# Exploring a minibinder's interface with a Chloroflexota DNA polymerase

The target is a DNA-directed DNA polymerase from a Chloroflexota bacterium, possibly just one domain of it: MAGRQDEVFRLTDHLLPRPDAEAWRVLSGLLEREQPTTIAYRLARHLSLVLDVKARQERGETLSEVQSQLREHAFVVQKAYDAAANVSADRLERGLRTLLAYEWEVKSGQIEAAPGLEAALAKL

The starting design is a 65-residue helical minibinder: NRLRELIDAARDPERAARYVEFLARREARRHGGDEASTARLRRIFSAALEELVELAEEYERRRRR

Structure prediction before any mutation:
């Protein structure tokens, strides 16, 4: 279990259902210790997993079945499985597009990495 | 500059399609997703790339006026 990945789970727990003040506190803490683009990458990976798990839930797969089929650690899959029930597929897809656009804009030099990440997450 | 290079690559349908396919398969493979996961990500990444191209084209139009 990676400590930084736990913080990403805390971020999504406070961001995906409905953004709250804890989401921004967690993000501030992450930004003190991680590059903004690394945070965005980890978040995008988690959102893509939640989306895949949500589709599997909708076709009737149990947590155990999903854990046996995916390469991720069982705890990571469990977090995605729990999150999938509390967020729409449409919101997950918009979030993933926003984070991918963020990565492209930073790499192209169009936005500053840290303020840009804050702005991107505010749009979710 | 780098934004122009990205836009040029994305405007070529074959290059854009190959890039989107690479990204979708890489991301799905990382968590062991199936072909349905890959197809979903392909659609999402294609939409994101189209949005970026549209923004860059608007930027170019403004600079020429």
């Amino acid at each position: 279990m990676a400590g930084r990945q736990d913080e990403v789970f805390r971020l999504t727990d406070h961001l995906l259902p409905r953004p709250d003040a804890e989401a921004w506190r967690v993000l501030s803490g992450l930004l003190e210790r991680e590059q903004p683009t690394t945070i965005a990458y980890r978040l995008a990976r988690h959102l893509s997993l939640v989306l895949d798990v949500k589709a599997r839930q909708e076709r009737g797969e149990t947590l155990s079945e999903v854990q046996s089929q995916l390469r991720e650690h069982a705890f990571v899959v469990q977090k995605a499985y729990d999150a999938a029930a509390n967020v729409s597929a449409d919101r997950l897809e918009r979030g993933l597009r926003t984070l991918l656009a963020y990565e492209w804009e930073v790499k192209s030099g169009q936005i500053e990495a840290a303020p840009g990440l804050e702005a991107a997450l505010a749009k979710l | 500059n780098r934004l122009r290079e990205l836009i040029d690559a994305a405007r070529d349908p074959e290059r854009a399609a190959r890039y989107v396919e690479f990204l979708a398969r890489r991301e799905a493979r990382r968590h062991g997703g199936d072909e349905a996961s890959t197809a979903r990500l392909r659609r999402i990444f294609s939409a994101a790339l189209e949005e970026l191209v549209e923004l860059a084209e608007e930027y170019e139009r403004r600079r020429r006026r």

The site is mostly helical. One stretch of the target runs from Y41 to R59, with a loop around R71 nearby. Another runs from E93 to S108, mixing charged residues with L96, L100 and W104, and leads into a loop carrying Q110.

All structures here are models, and each call on whether binding improves, declines or holds steady comes from computation, not experiment. Each mutant is built from and compared with the template, the best design so far.

## I to N at position 44, E to Y at position 51

This pair is predicted to be severely damaging. In the template, binder I44 rests against target E93 and L96, while binder E51 forms a salt bridge with target R97. The mutant makes a hydrophobic contact polar and removes a charge partner. It has no reliable docked model, and either substitution could be responsible.

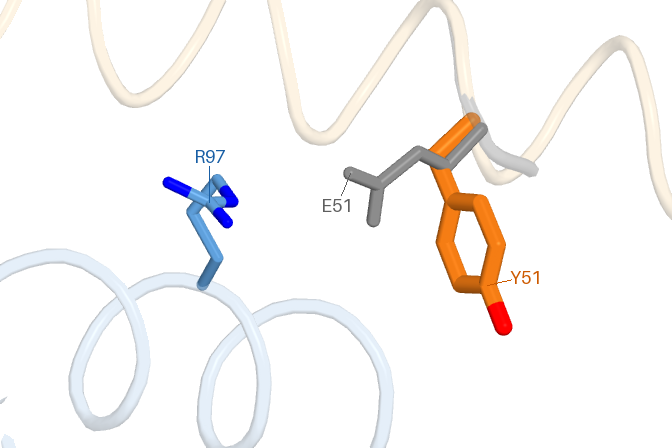
E to Y at position 51 near target R97, overlaid on the template's pose, with the old side chain gray, the new one orange and target residues blue. These views use one predicted model apiece and draw its polar contacts as dashes; the text counts only contacts that most of the models share.

## R to D at position 40, R to H at position 43

Replacing both arginines is expected to hurt badly. Binder R40 lies against target L51, and binder R43 pairs with target E93. The mutant cannot be placed with confidence. Both replacements are shorter and give up a dependable positive charge, a likely handicap near the target's acidic D52 and E93.

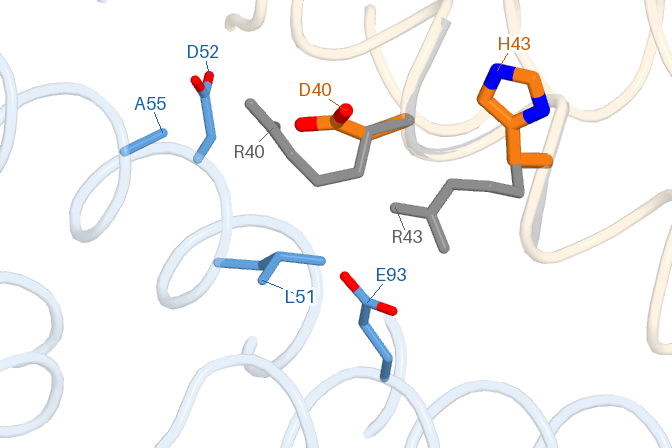
R to D at position 40 and R to H at position 43, overlaid on the template's pose near target L51, D52 and E93.

## R to V at position 29, R to E at position 40

The modelled interaction gets much weaker, with no convincing binding arrangement. Binder R29 hydrogen-bonds to target R71 through its backbone, which valine could in principle also do. The charge reversal at binder position 40, beside target L51 and D52, looks more suspect, but this mutant cannot separate the two.

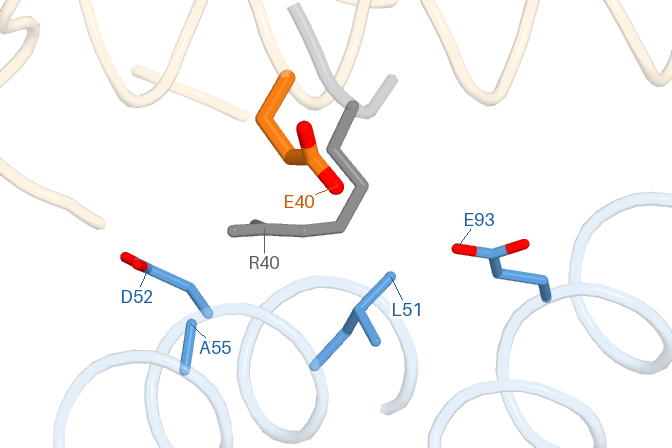
R to E at position 40, with target L51, D52, A55 and E93.

## L to N at position 3

Asparagine here is predicted to diminish binding. Binder L3 sits against target S108, whereas the polar replacement makes no consistent contact. Farther away, binder E27 stops packing against target S48, so the cost may include a small shift in how the binder sits.

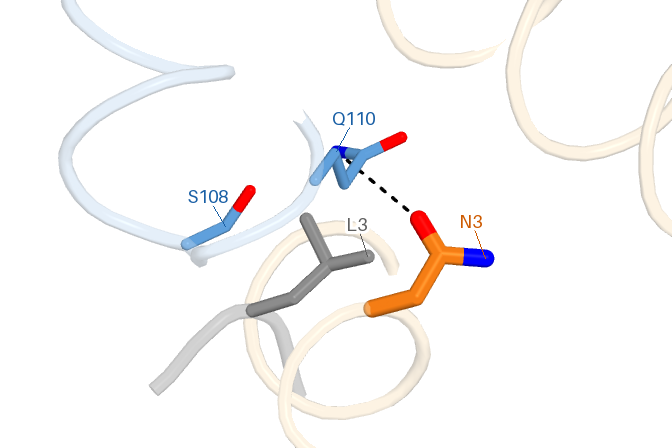
L to N at position 3, with target S108 and Q110.

## L to P at position 3, R to E at position 29

Together these are predicted to be tolerated, with no clear gain or loss. Binder P3 keeps leucine's contact with target S108 and adds K107. Binder E29 preserves the backbone hydrogen bond to target R71. The template is unchanged.

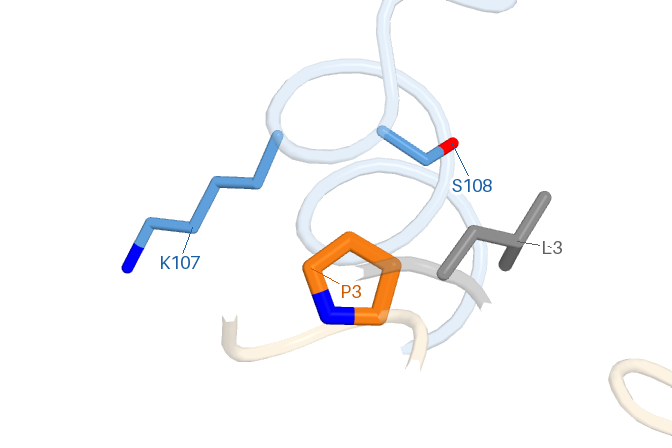
L to P at position 3 near target K107 and S108, with the old binder overlaid on the new pose.

## E to D at position 51

Shortening this acidic side chain is predicted to boost binding greatly. Binder D51 keeps the salt bridge to target R97, and two binder alanines join the interface: A47 against target R97 and A48 against target L100. With one less methylene, aspartate may let the binder's third helix settle closer. This mutant becomes the template.

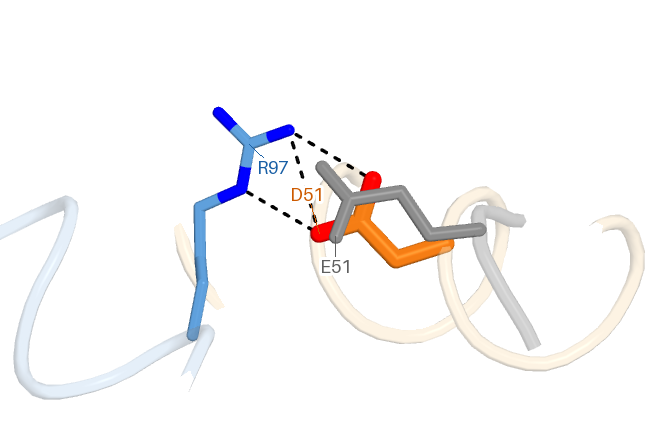
E to D at position 51, with target R97.

## A to L at position 48

Leucine at this position is expected to hurt severely. Binder A48 now nestles against target R97 and L100, and the mutant has no dependable docked structure. The space probably fits a methyl group and little more.

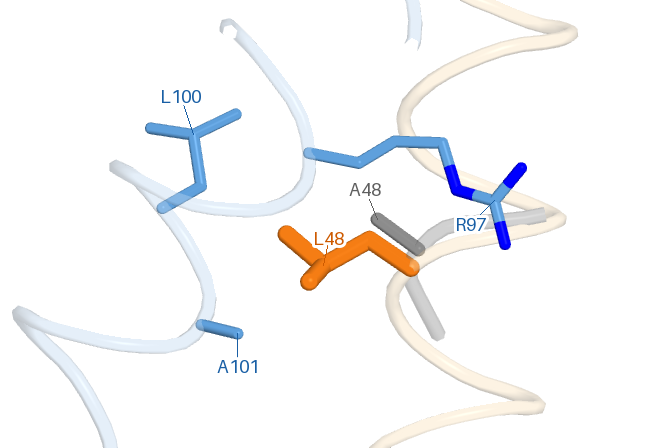
A to L at position 48, with target R97, L100 and A101.

## I to M at position 44, F to R at position 45

The modelled interaction becomes far weaker, and its geometry uncertain. In the template, binder I44 meets target E93 and L96, and binder F45 covers target L100. Methionine stays hydrophobic, but arginine brings a charge to a leucine surface near target R97. That is a plausible cause, though neither substitution is tested alone.

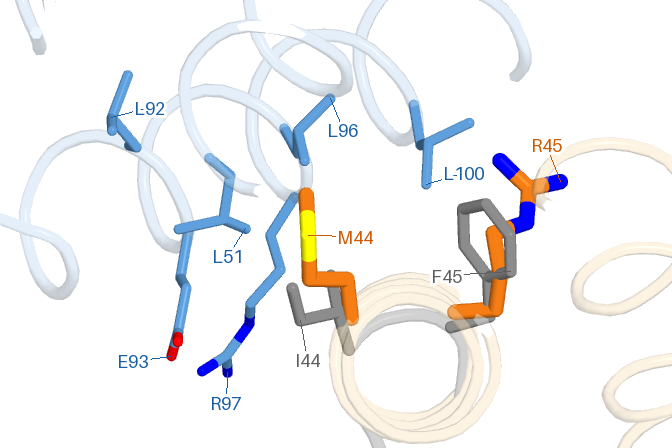
I to M at position 44 and F to R at position 45, overlaid on the template's pose near target E93, L96, R97 and L100.

## R to E at position 40

On its own, this reversal is predicted to be highly damaging. In the current template, binder R40 both leans on target L51 and forms a salt bridge with target D52. Glutamate would turn that attraction into repulsion, which could explain why no credible complex emerges.

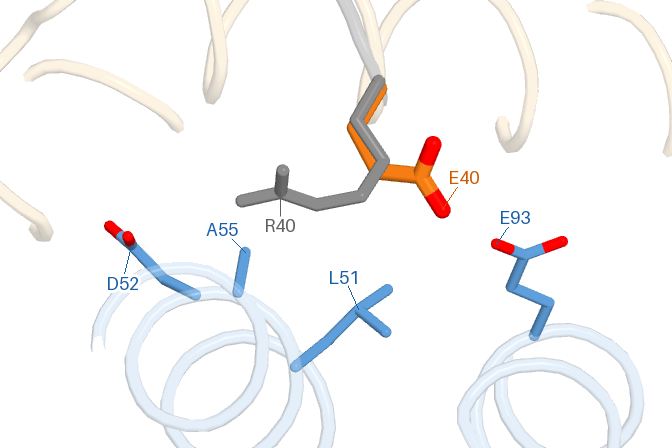
R to E at position 40, overlaid on the template's pose near target L51 and D52.

## Y to N at position 59

Binding is predicted to diminish. Binder Y59 lies against target W104, E105 and Q110 and hydrogen-bonds to E105, while the smaller asparagine has no lasting contact. Packing around target W104 also rearranges: binder L3 and L55 leave it, and binder A48 and L49 move in.

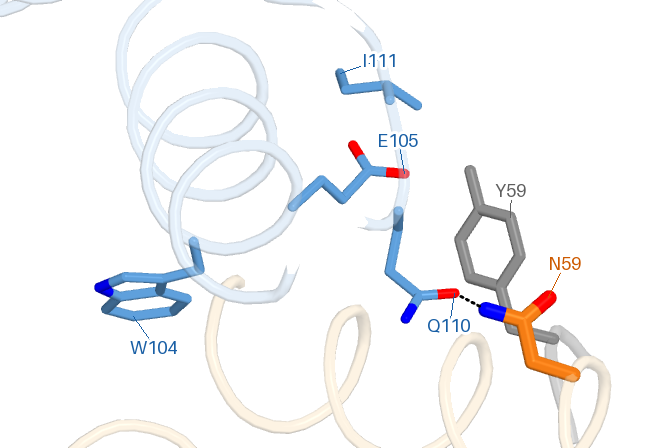
Y to N at position 59, with target W104, E105 and Q110.

## L to F at position 3, E to K at position 27

This combination is expected to hurt. Binder F3 keeps the contact that L3 now has with target W104 and adds E103 and K107. Binder K27, however, only grazes target Y41, giving up glutamate's hydrogen bond and packing with target S48. That loss may outweigh the added contacts, but the two effects are not separated.

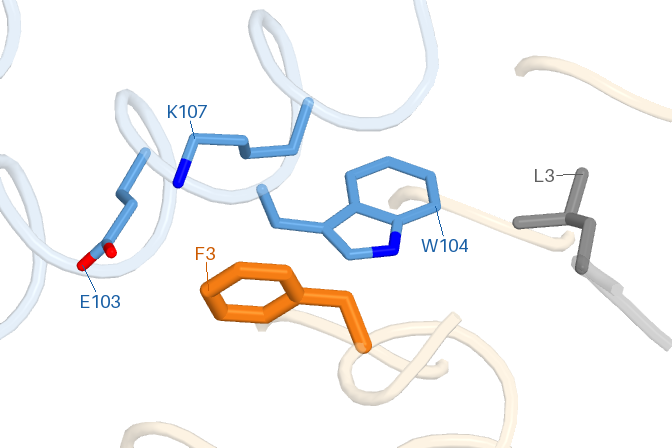
L to F at position 3 near target E103, W104 and K107, with the old binder overlaid on the new pose.

## R to H at position 40, Y to H at position 59

With two histidines, the modelled interaction gets much weaker and the binder has no well-defined placement. Short and mostly neutral, histidine seems a poor substitute for binder R40's salt bridge to target D52. It also lacks the reach of binder Y59 toward target E105. Either change could contribute.

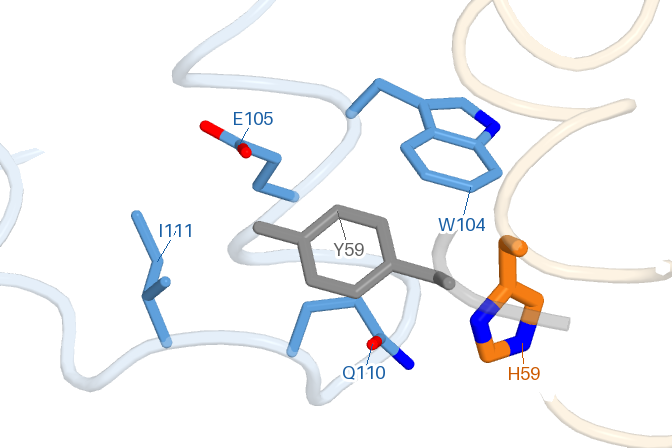
Y to H at position 59, with target W104, E105 and Q110.

## Y to R at position 59

Arginine is predicted to be damaging here. Binder R59 touches and hydrogen-bonds to target Q110, but loses tyrosine's contacts with target W104 and E105. Despite the opposite charges, no salt bridge to E105 appears.

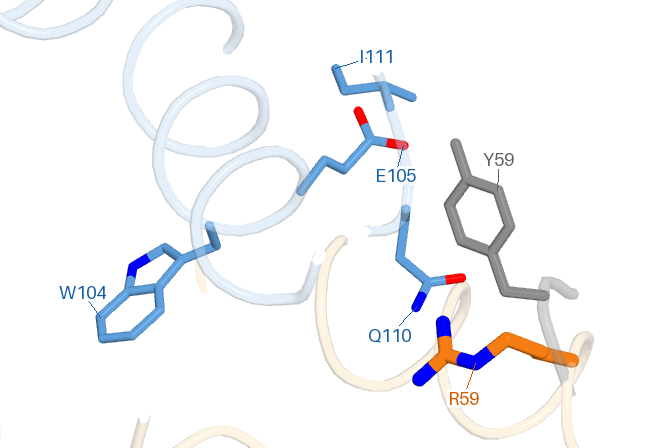
Y to R at position 59, with target W104, E105 and Q110.

## Y to A at position 59

Trimming the side chain to a methyl group is expected to hurt. Binder A59 merely brushes target Q110. Asparagine, arginine and alanine all give up target W104 and E105, suggesting that tyrosine's value lies in offering a broad ring and a hydrogen bond together.

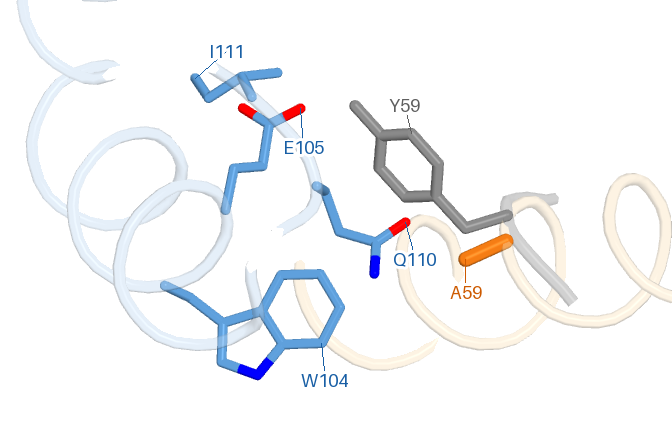
Y to A at position 59, with target W104, E105 and Q110.

## L to F at position 55

The larger side chain is predicted to diminish binding sharply. Binder L55 fits against target W104 and E105, but phenylalanine meets target Q110 instead. Binder L3 and A56 also lose W104, and binder S37 loses a hydrogen bond to target D52. The ring may be too bulky, disturbing the fit well beyond its neighbours.

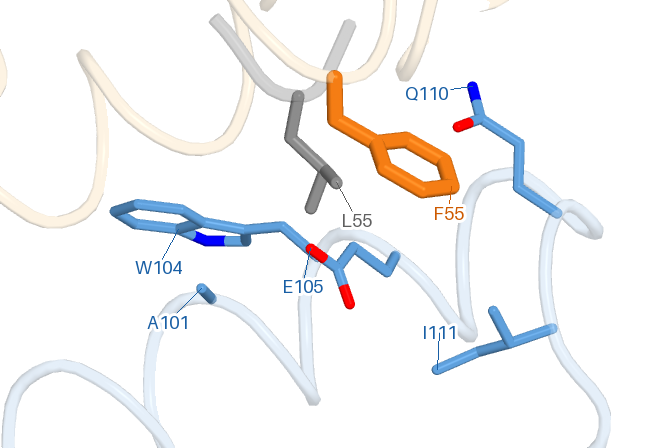
L to F at position 55, with target W104, E105 and Q110.

## L to I at position 52

This swap is predicted to be advantageous. Binder I52 touches target A101 and W104, just as leucine does, so the contacts alone do not explain the gain. Branching nearer the backbone may give a snugger fit. The mutant takes over as the template.

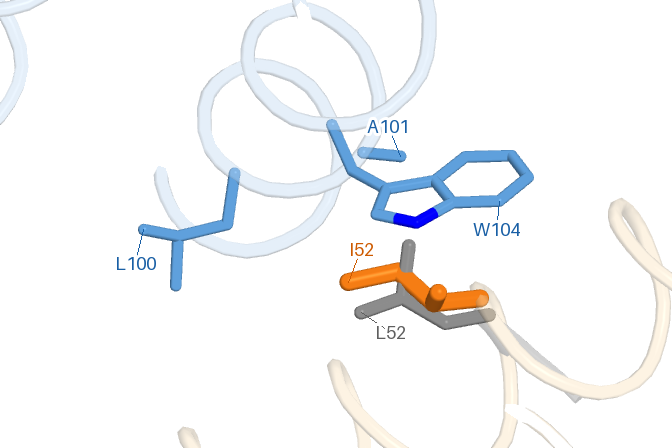
L to I at position 52, with target L100, A101 and W104.

## R to E at position 29

Predicted binding stays about the same. The backbone hydrogen bond from binder position 29 to target R71 survives, which probably explains why reversing the side chain's charge matters so little. The template keeps its arginine.

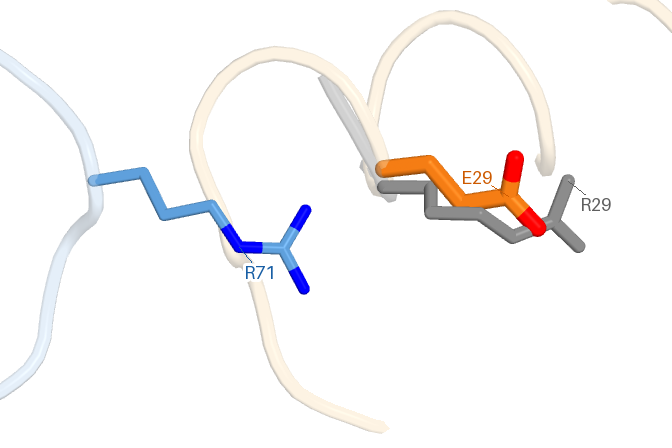
R to E at position 29, with target R71.

## L to P at position 3, A to L at position 47

The pair is expected to help. Binder P3 trades leucine's packing on target W104 for a backbone hydrogen bond to that residue, and rests against target K107 and S108. Binder L47 keeps alanine's contact with target R97 while offering more nonpolar surface. Neither can be credited alone, and both enter the template.

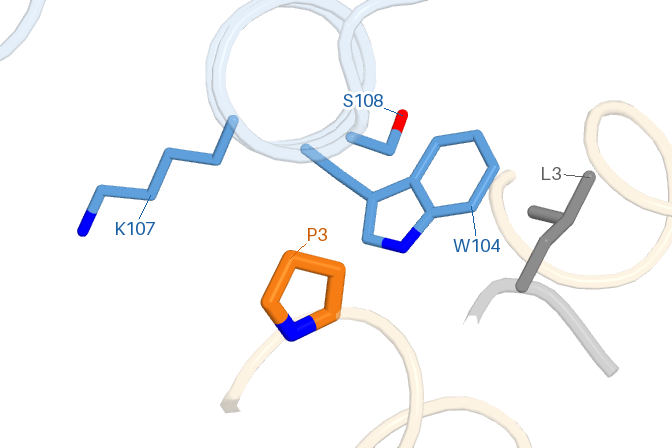
L to P at position 3 near target W104, K107 and S108, with the old binder overlaid on the new pose.

## A to G at position 56

Removing one methyl group makes the modelled interaction far weaker. Binder A56 sits against target W104, whereas glycine only skims W104 and Q110. Binder Y59 also loses W104, and binder P3 loses both its hydrogen bond and its contact with target K107. Glycine may leave a gap and loosen the helix too.

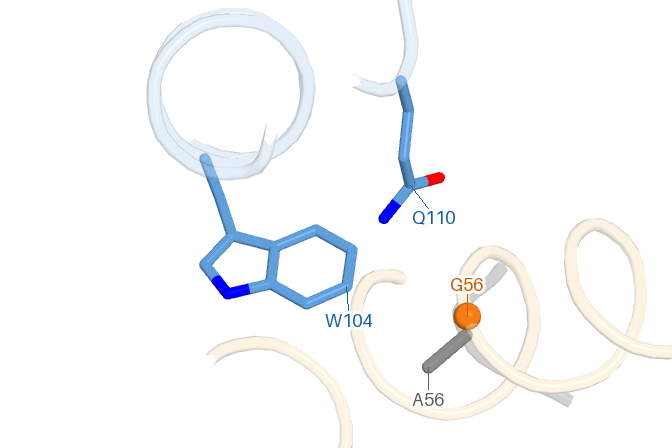
A to G at position 56, with target W104 and Q110.

## The final design

The best design carries L to P at position 3, A to L at position 47, E to D at position 51 and L to I at position 52. It has a confidently modelled interface and is predicted to bind far better than the starting design.

Its sequence is: NRPRELIDAARDPERAARYVEFLARREARRHGGDEASTARLRRIFSLALEDIVELAEEYERRRRR

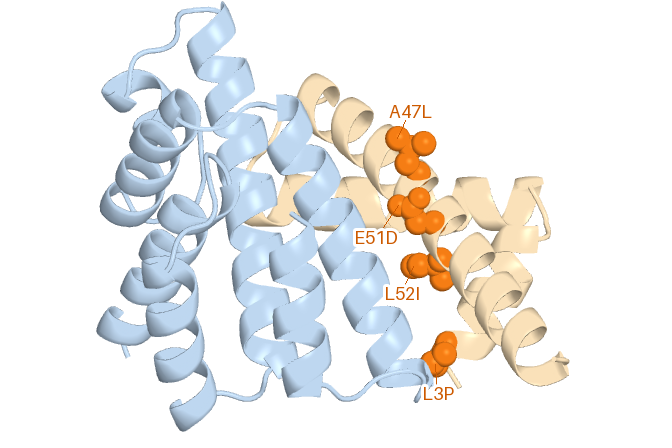
The final complex, with the target pale blue, the binder pale orange and side chains that differ from the start as orange spheres.

## What this target wants

The predictions favor close, carefully sized packing by the binder's third helix. Around target W104, that means isoleucine at binder position 52, alanine at 56 and tyrosine at 59, with leucine at 55 against target E105. Binder I44, F45 and A48 cover target L96 and L100, although only A48 is probed alone. Proline at binder position 3 and leucine at 47 are favored as a pair.

Matched charges frame this packing: a short acid at binder position 51 for target R97, and arginine at 40 for target D52. The final model also pairs binder R43 with target E93, binder E27 with target R45, and binder D34 with target R56 and R59. Binder H31 meets target L49, D52 and the R71 loop, but its importance is untested. Binder position 29 makes a backbone contact and accepts either charge.

The models argue against extra bulk at binder positions 48 and 55, glycine at 56, an acid at 40, asparagine at 3, and giving up the tyrosine at 59.